# Antibody swaps against a DUF5615 domain-containing protein

The target is a DUF5615 domain-containing protein from Verrucomicrobiota bacterium: MVESAKFFGALNAEEAAQISKRHNVTWVIAYDADRLARNSAPILEHPVSPNAFCYLLDRRPSEVPPFLRLMAQTGRFKLFRALNP

The starting antibody Fv, with heavy and light chains each numbered sequentially: VH: QVQLVQSGAEVKKPGSSVKVSCKASGYTFTTAYINWVRQAPGQGLEWMGRIDPYDGGTDYNGKFKGRVTITADKSTSTAYMELSSLRSEDTAVYYCARGPIFNPKLNYWGQGTLVTVSS VL: DIVMTQTPLSLPVTPGEPASISCRSSKSLQNKYGFDYLYWYLQKPGQSPQLLIYQVDQLQSGVPDRFSGSGSGTDFTLKISRVEAEDVGVYYCAQALELPYTFGGGTKVEIK

The predicted pose of the binder on its target:
């Protein structure tokens, strides 16, 4: 819960990559950044920035950091593979 | 479509300042860095600095410290680069370029602004 | 600052033939998670630079698949499988591992 909220609320690639590696993330699905931000804010105990990672994943999937690759996009859903070389 | 449109060419005397504008359109201005890169005639590319338009945070190439100031105006979706104490070696084309925050590629570039510094 | 060194400085090519450009960095461009921050740009005559390849080998949208990138650490290569007339210009490698971002000196590709 807290670690998922930190991942989607990350403000830079380092924060997101660190959490991905620590939890051995393999796949990421993004489809509703406003809902994720709303659900994450109470857990983080602050608002989620409009520049947070969840908005990037949902709205600008081609601009993801190098540990993610966009594998599929169907309707609102974006599916990313998390890479861990 | 993402577009960066820069202000026109300038001729300046040594010791003066120049301020180049870069108007962004086709995306939400506050979601990506605006970088500034220059190119002296017949030379390669040189990164000068960048601004995060969301909070105004800047990073500068230490080569230019004290002489370059980068600002952004959210209300007009325009970034500015000001270079002071101009020298003849500052004669160059100055580019702005959009760089996503989470991946540091420079994926869209302005058309360039020629700044000529001569006596 | 990370120094980026390109070879050759000039690359005359015959259309339809392959071309290869080398880029070396003064330190590893690999971050602690194993990703190399190496980028390729093309500046066609009279134009602004354009992104060709990011993260060593990822083609920017709209870039033809005759372009490819490879390498890791400090040694990187851009290849054009069959050069076309529209490929002429100056190719720059760049690192974005750390600030300030730095560019190679450029490789001018021209038709002989």
């Amino acid at each position: 819960m807290v670690e998922s909220a930190k991942f989607f609320g990350a403000l830079n690639a380092e924060e997101a990559a660190q959490i991905s590696k620590r939890h051995n993330v393999t796949w990421v699905i993004a489809y509703d950044a406003d809902r994720l931000a709303r659900n994450s804010a109470p857990i983080l105990e602050h608002p989620v920035s409009p520049n947070a990672f969840c908005y990037l994943l949902d709205r600008r999937p081609s601009e993801v950091p190098p540990f993610l690759r966009l594998m599929a996009q169907t309707g609102r859903f974006k599916l990313f593979r998390a890479l861990n070389p | 479509q993402v577009q960066l449109v820069q202000s026109g060419a300038e001729v300046k005397k040594p010791g003066s300042s120049v301020k180049v504008s870069c108007k962004a359109s086709g995306y939400t201005f506050t979601t990506a860095y605006i970088n500034w890169v220059r190119q002296a005639p017949g030379q390669g590319l040189e990164w000068m600095g960048r601004i995060d338009p969301y909070d105004g945070g800047t990073d500068y190439n230490g080569k230019f410290k004290g002489r370059v100031t980068i600002t952004a105006d959210k209300s007009t979706s325009t970034a500015y680069m000001e270079l002071s104490s101009l020298r003849s070696e500052d004669t160059a084309v100055y580019y702005c370029a959009r760089g996503p925050i989470f991946n540091p590629k420079l994926n869209y570039w302005g058309q360039g602004t020629l700044v000529t510094v001569s006596s | 600052d990370i120094v980026m060194t390109q070879t050759p400085l000039s690359l005359p090519v015959t259309p339809g033939e392959p071309a290869s450009i080398s880029c070396r960095s003064s330190k590893s461009l690999q971050n602690k998670y194993g990703f190399d921050y190496l980028y390729w740009y093309l500046q066609k005559p009279g134009q602004s630079p354009q992104l060709l390849i990011y993260q060593v080998d990822q083609l920017q949208s709209g870039v033809p698949d005759r372009f490819s990138g490879s390498g890791s650490g400090t040694d990187f290569t851009l290849k054009i499988s069959r050069v076309e007339a529209e490929d002429v210009g100056v190719y720059y490698c760049a690192q974005a591992l750390e600030l300030p971002y730095t560019f190679g000196g450029g490789t001018k590709v021209e038709i002989k």

Every structure here, and every gain, loss or tie, comes from computation rather than measurement.

## Design 1: heavy p.Ile101Leu

This swap is predicted to boost binding over the starting antibody. In CDR-H3, Ile101 only grazes the target's Leu11 and Asn51, whereas leucine rests against Asn51, displacing heavy Tyr54 from that contact. Moving the branch point farther from the backbone probably suits this loop surface better. The design becomes the incumbent.

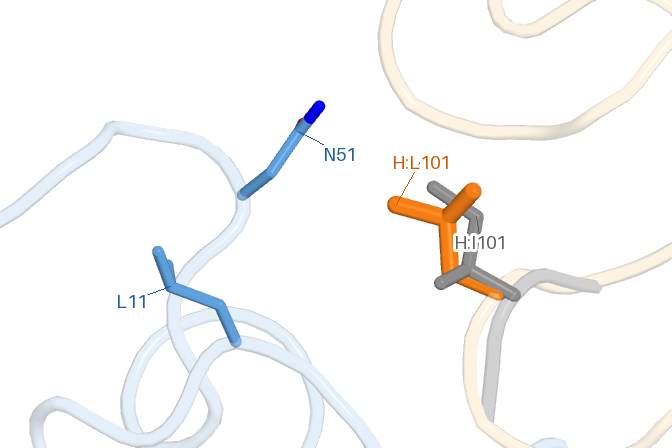
Heavy p.Ile101Leu near target Leu11 and Asn51, with the old side chain gray, the new one orange and target residues blue. The close-ups each come from a single predicted structure, whose polar contacts are dashed; the description keeps to bonds found in a majority of the models.

## Design 2: heavy p.Phe102Leu + light p.Tyr54Asn

The pair is predicted to diminish binding sharply, and the incumbent stays. Heavy Phe102 nestles among target Leu11, Asn12, Ala13, Phe53, Leu56 and Pro65, while light Tyr54, a framework residue, just brushes target Ser62. The variant has no reliable modelled pose. Leucine may underfill the largely hydrophobic pocket, though the two swaps cannot be separated.

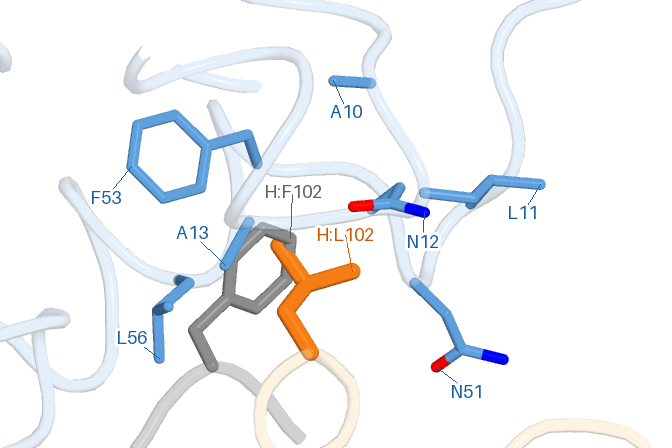
Heavy p.Phe102Leu among target residues including Leu11, Ala13, Phe53 and Leu56.

## Design 3: light p.Asn31Asp + light p.Gln55Ser

Together, these swaps are predicted to boost binding, and both enter the incumbent. Position 31 in CDR-L1 makes no lasting target contact with either residue. In CDR-L2, serine touches target Pro66 more lightly than glutamine does, and nearby light Asp57 gains a salt bridge to target Arg69. The smaller side chain may let that loop settle differently, but neither swap can claim the gain alone.

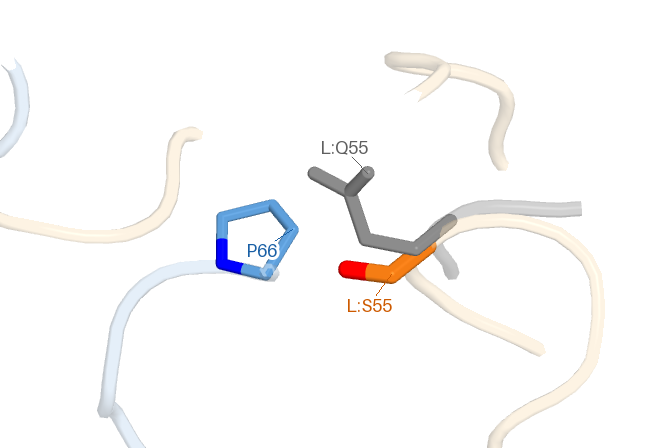
Light p.Gln55Ser beside target Pro66.

## Design 4: heavy p.Asp52Asn + heavy p.Tyr54Leu

A steep drop in binding is predicted for this CDR-H2 pair, so it is set aside. In the incumbent, Asp52 has no stable target contact and Tyr54 lies against target Pro50. Aromatic rings stack well on proline, and losing that fit could matter, but the variant cannot be placed confidently enough to check.

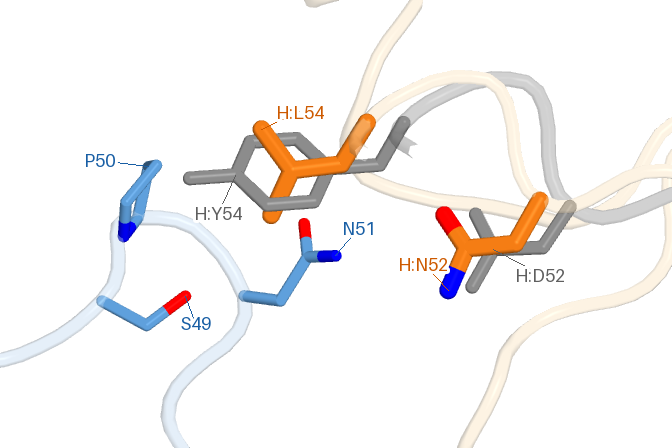
Heavy p.Tyr54Leu + heavy p.Asp52Asn near target Ser49, Pro50 and Asn51.

## Design 5: light p.Phe35Tyr + light p.Ser55Arg

These swaps are predicted to diminish binding severely, and neither is kept. Light Phe35 in CDR-L1 covers a nonpolar patch formed by target Pro66, Phe67, Leu83 and Pro85, with Ser55 at the edge of Pro66. No dependable pose emerges. Tyrosine might bury a hydroxyl without a partner, and arginine might crowd the site or repel target Arg69.

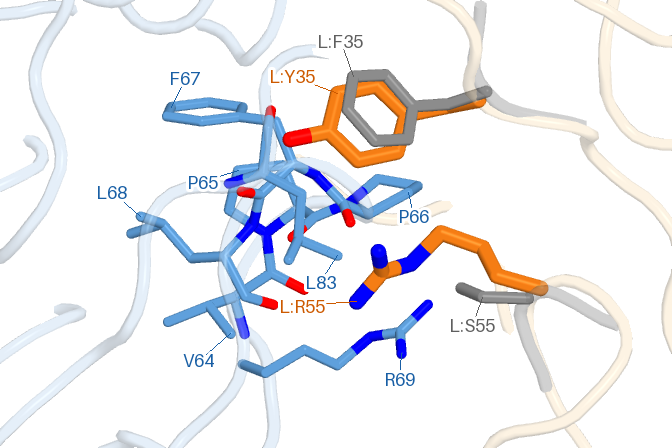
Light p.Phe35Tyr + light p.Ser55Arg, overlaid on the earlier design's pose, near target Pro66, Phe67, Arg69 and Leu83.

## Design 6: heavy p.Asn103Phe + light p.Asp57Arg

Predicted binding falls far below the incumbent's, and the pair is dropped. Heavy Asn103 hydrogen-bonds to the backbone of target Val64, which a phenylalanine side chain cannot do. Light Asp57 pairs with target Arg69, so arginine there would turn attraction into repulsion. Either could explain the loss, and the variant's placement is too uncertain to say more.

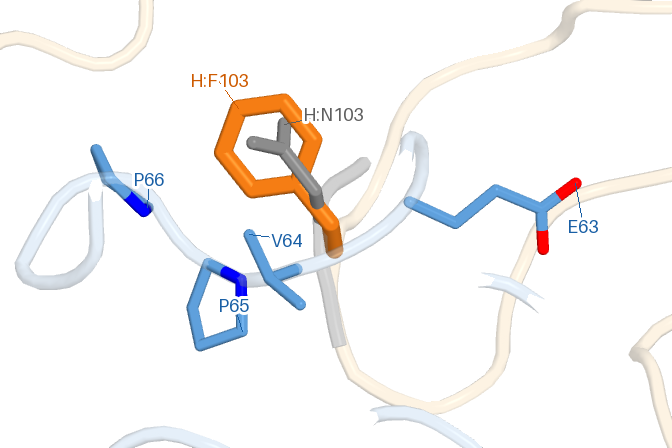
Heavy p.Asn103Phe beside target Glu63, Val64, Pro65 and Pro66.

## Design 7: heavy p.Thr31Asp + heavy p.Phe102Gln + heavy p.Lys105Gln + light p.Tyr33Glu

This combination is predicted to diminish binding greatly, leaving the incumbent in place and giving no trustworthy pose. In the incumbent, heavy Thr31 touches target Arg60, Phe102 fills its pocket, and Lys105 bonds to the target's Ser62 backbone while leaning on Glu63. Light Tyr33 lies along the target helix bearing Glu14, Ala17, Gln18 and Lys21. A polar glutamine in the pocket and a glutamate facing Glu14 are both plausible liabilities.

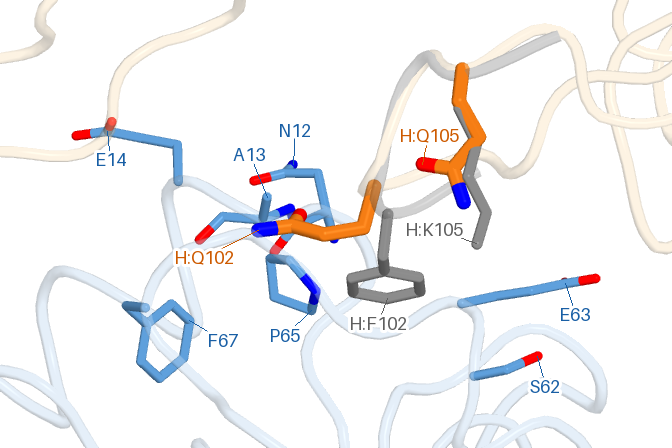
Heavy p.Phe102Gln + heavy p.Lys105Gln, overlaid on the earlier design's pose, near target Ala13, Ser62, Glu63 and Pro65.

## Design 8: heavy p.Asp52Asn + heavy p.Leu101Ile + light p.Gln30Glu + light p.Ser55Gln

The set is predicted to diminish binding and is not carried forward. Heavy Ile101 returns to skimming target Leu11 and Asn51, the new Asn52 only just reaches Asn51, and light position 30 stays out of contact. Light Gln55 regains its packing on target Pro66, but the light Asp57 bridge to Arg69 and a heavy Asn107 hydrogen bond to target Glu63 disappear. Reversing swaps from both earlier gains is a likely cause.

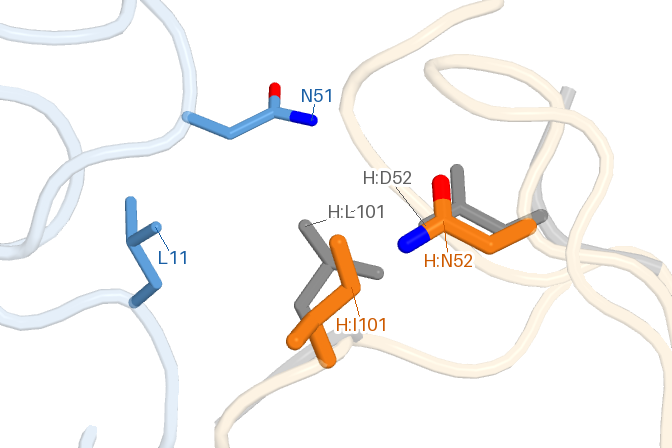
Heavy p.Leu101Ile + heavy p.Asp52Asn near target Leu11 and Asn51.

## Design 9: heavy p.Thr31Asp + heavy p.Asp52Asn + light p.Gln30Glu + light p.Tyr33Phe

This set is predicted to boost binding, and it becomes the incumbent. Heavy Asp31 in CDR-H1 adds a salt bridge to the existing contact with target Arg60, and Asn52 now hydrogen-bonds to target Asn51. Light Phe33 gives up tyrosine's hydrogen bond to target Glu14 but keeps the packing along the helix. Light Glu30 still makes no steady contact.

Elsewhere, heavy Tyr54 regains target Asn51, heavy Phe102 reaches Ala52 and light Lys32 settles against Glu14, while the light Asp57 bridge is lost. The new polar pairings plausibly drive the gain, though no swap is isolated. Asp31, Asn52 and Glu30 have each appeared in losing designs, which shows how a combination can hide an acceptable swap.

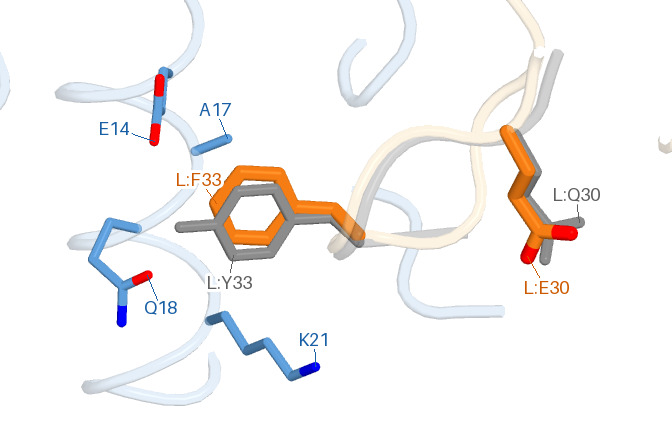
Light p.Tyr33Phe + light p.Gln30Glu with target Glu14, Ala17, Gln18 and Lys21.

## Design 10: light p.Gln58Met

Predicted binding is essentially unchanged, so the incumbent keeps glutamine. Gln58 in CDR-L2 both hydrogen-bonds to and rests on Arg69, on a target strand, whereas methionine hardly meets it. That contact appears to contribute little, perhaps because water can satisfy the same polar groups.

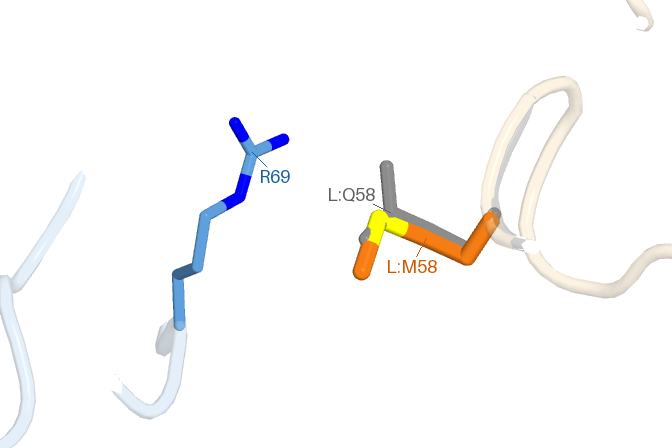
Light p.Gln58Met beside target Arg69.

## Design 11: heavy p.Phe102Trp + heavy p.Asn103Leu + light p.Lys32Gln + light p.Phe33Lys

These swaps are predicted to diminish binding by a wide margin, and all are discarded. Heavy Trp102 occupies the pocket but misses target Ala10 and Ala52. Leu103 trades the Val64 backbone bond for packing on target Glu63 and Pro66. Light Gln32 reduces the salt bridge with Glu14 to a hydrogen bond, and Lys33 merely skims the helix.

Heavy Thr30 and Asn52 also lose their bonds to target Asn51, and Tyr54 leaves Pro50. The bulkier ring may shift the heavy chain, although the losses are too widespread to pin on one swap.

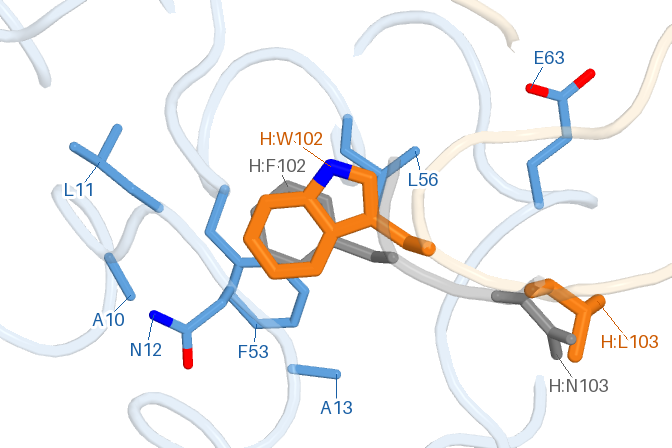
Heavy p.Phe102Trp + heavy p.Asn103Leu near target Leu11, Phe53, Leu56 and Glu63.

## Design 12: heavy p.Asp31Ser + heavy p.Asn103Gly + light p.Phe33Tyr + light p.Tyr37Ala

A large loss of binding is predicted, with no convincing pose, and the incumbent holds. The swaps remove the heavy-chain charge that pairs with target Arg60, the amide that bonds to Val64, and the light Tyr37 ring that sits on Pro66. Those removals are likelier causes than light Tyr33, which earlier incumbents accommodate.

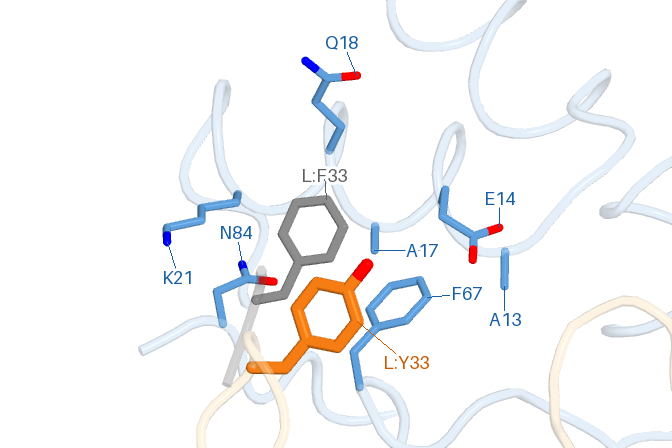
Light p.Phe33Tyr near target Glu14, Ala17, Gln18 and Lys21.

## Design 13: heavy p.Phe102Tyr + light p.Lys32Ser

The pair is predicted to diminish binding drastically and is not adopted. Heavy Tyr102 keeps most of the pocket contacts and adds hydrogen bonds to the backbone of target Leu11 and Asn51, but heavy Thr30 and Asn52 lose their own bonds to Asn51. Light Ser32 lets go of target Glu14, while the light Asp57 bridge to Arg69 returns. The hydroxyl may gain its bonds at the expense of the surrounding network.

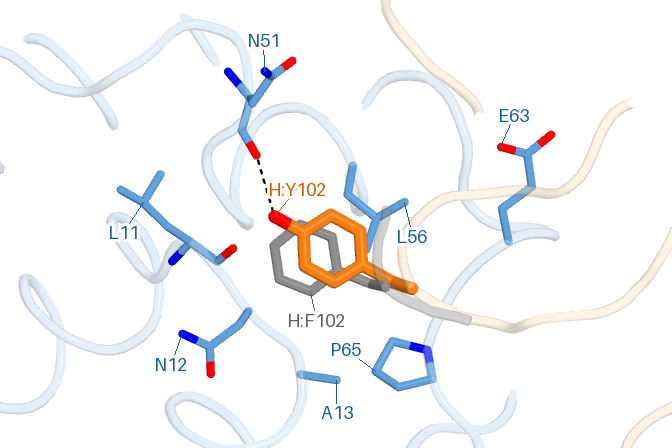
Heavy p.Phe102Tyr among target residues including Leu11, Asn51, Leu56 and Pro65.

## Design 14: light p.Lys32Ser + light p.Leu99Gly

These swaps leave predicted binding about level, and the incumbent is retained. Ser32 again gives up the Glu14 salt bridge and only brushes target Lys21. Position 99 in CDR-L3 has no steady target contact before or after. Unless glycine compensates, that bridge is dispensable, which points to heavy Tyr102 as the main problem in design 13.

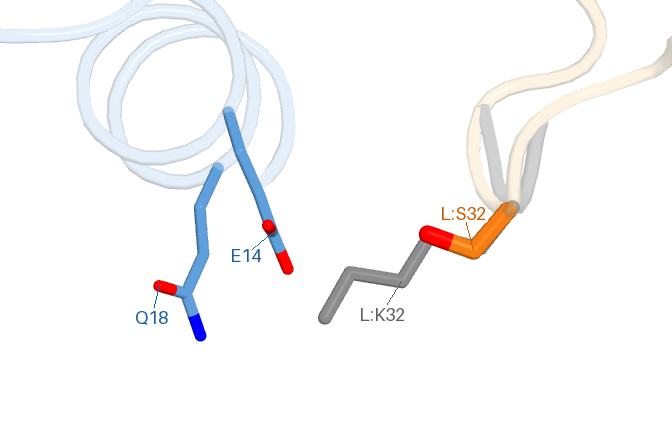
Light p.Lys32Ser near target Glu14 and Gln18.

## Design 15: light p.Phe35Leu

On its own, this swap is predicted to diminish binding, so phenylalanine stays. Leucine still meets target Pro66, Phe67 and Pro85 but no longer reaches Leu83, and the returning bridge from light Asp57 to Arg69 does not make up the difference. The patch seems to need a broader nonpolar face.

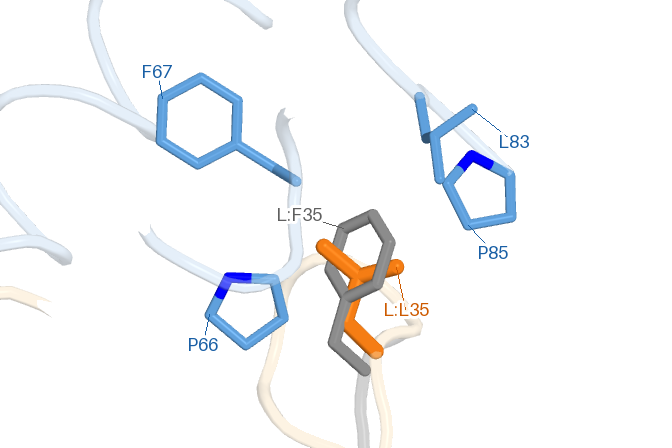
Light p.Phe35Leu against target Pro66, Phe67, Leu83 and Pro85.

## Design 16: light p.Phe35Trp

No appreciable change in binding is predicted, and the incumbent stands. Tryptophan keeps all of phenylalanine's contacts and extends to target Asn84. The patch apparently has room for a larger ring but offers little reward for it.

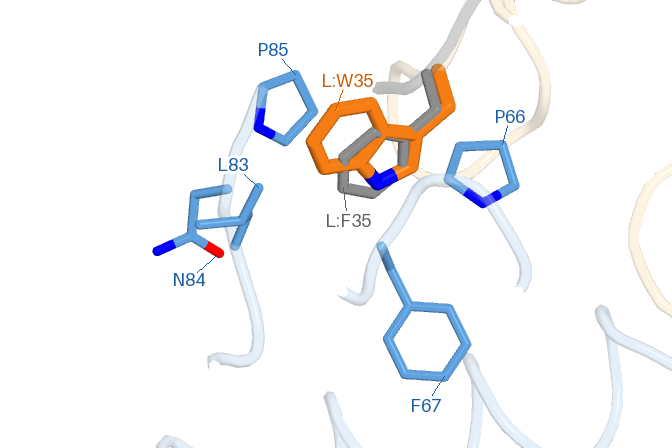
Light p.Phe35Trp against target Pro66, Phe67, Leu83, Asn84 and Pro85.

## The final design

Design 9 is the best overall, with a confidently modelled interface and predicted binding far above the starting antibody's. It carries heavy p.Thr31Asp + p.Asp52Asn + p.Ile101Leu and light p.Gln30Glu + p.Asn31Asp + p.Tyr33Phe + p.Gln55Ser.

Its sequence is: VH: QVQLVQSGAEVKKPGSSVKVSCKASGYTFTDAYINWVRQAPGQGLEWMGRINPYDGGTDYNGKFKGRVTITADKSTSTAYMELSSLRSEDTAVYYCARGPLFNPKLNYWGQGTLVTVSS VL: DIVMTQTPLSLPVTPGEPASISCRSSKSLEDKFGFDYLYWYLQKPGQSPQLLIYSVDQLQSGVPDRFSGSGSGTDFTLKISRVEAEDVGVYYCAQALELPYTFGGGTKVEIK

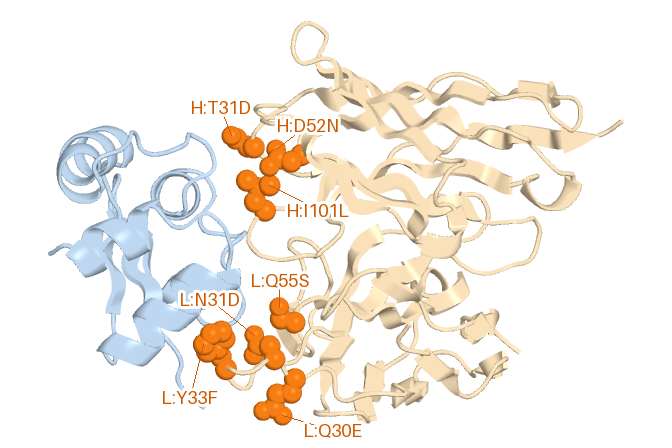
The whole final complex, with the target pale blue, the binder pale orange and the side chains that differ from the start as orange spheres.

## What this target wants

The predictions favor aromatic anchors. Heavy 102 appears to need phenylalanine in the pocket lined by target Leu11, Phe53, Leu56 and Pro65: every design with a smaller, larger or more polar residue there fares far worse, though each carries other swaps. Light 35 takes phenylalanine or tryptophan over the Pro66 patch, while leucine falls short. Light 33 suits phenylalanine or tyrosine along the helix, and designs with a charge there do poorly.

Around the anchors, the predictions favor heavy Leu101, Asn52 and Tyr54 at the target's Pro50 and Asn51, heavy Asp31 opposite Arg60, heavy Asn103 at the Val64 backbone, and a small serine at light 55. Of these, only Leu101 is tested alone.

The contacts of light 32 with target Glu14 and of light 57 and 58 with Arg69 look expendable, although arginine at light 55 or 57 is best avoided. Above all, the predictions discourage adding a hydrogen bond or salt bridge at the cost of an anchor's fit or the network around target Asn51.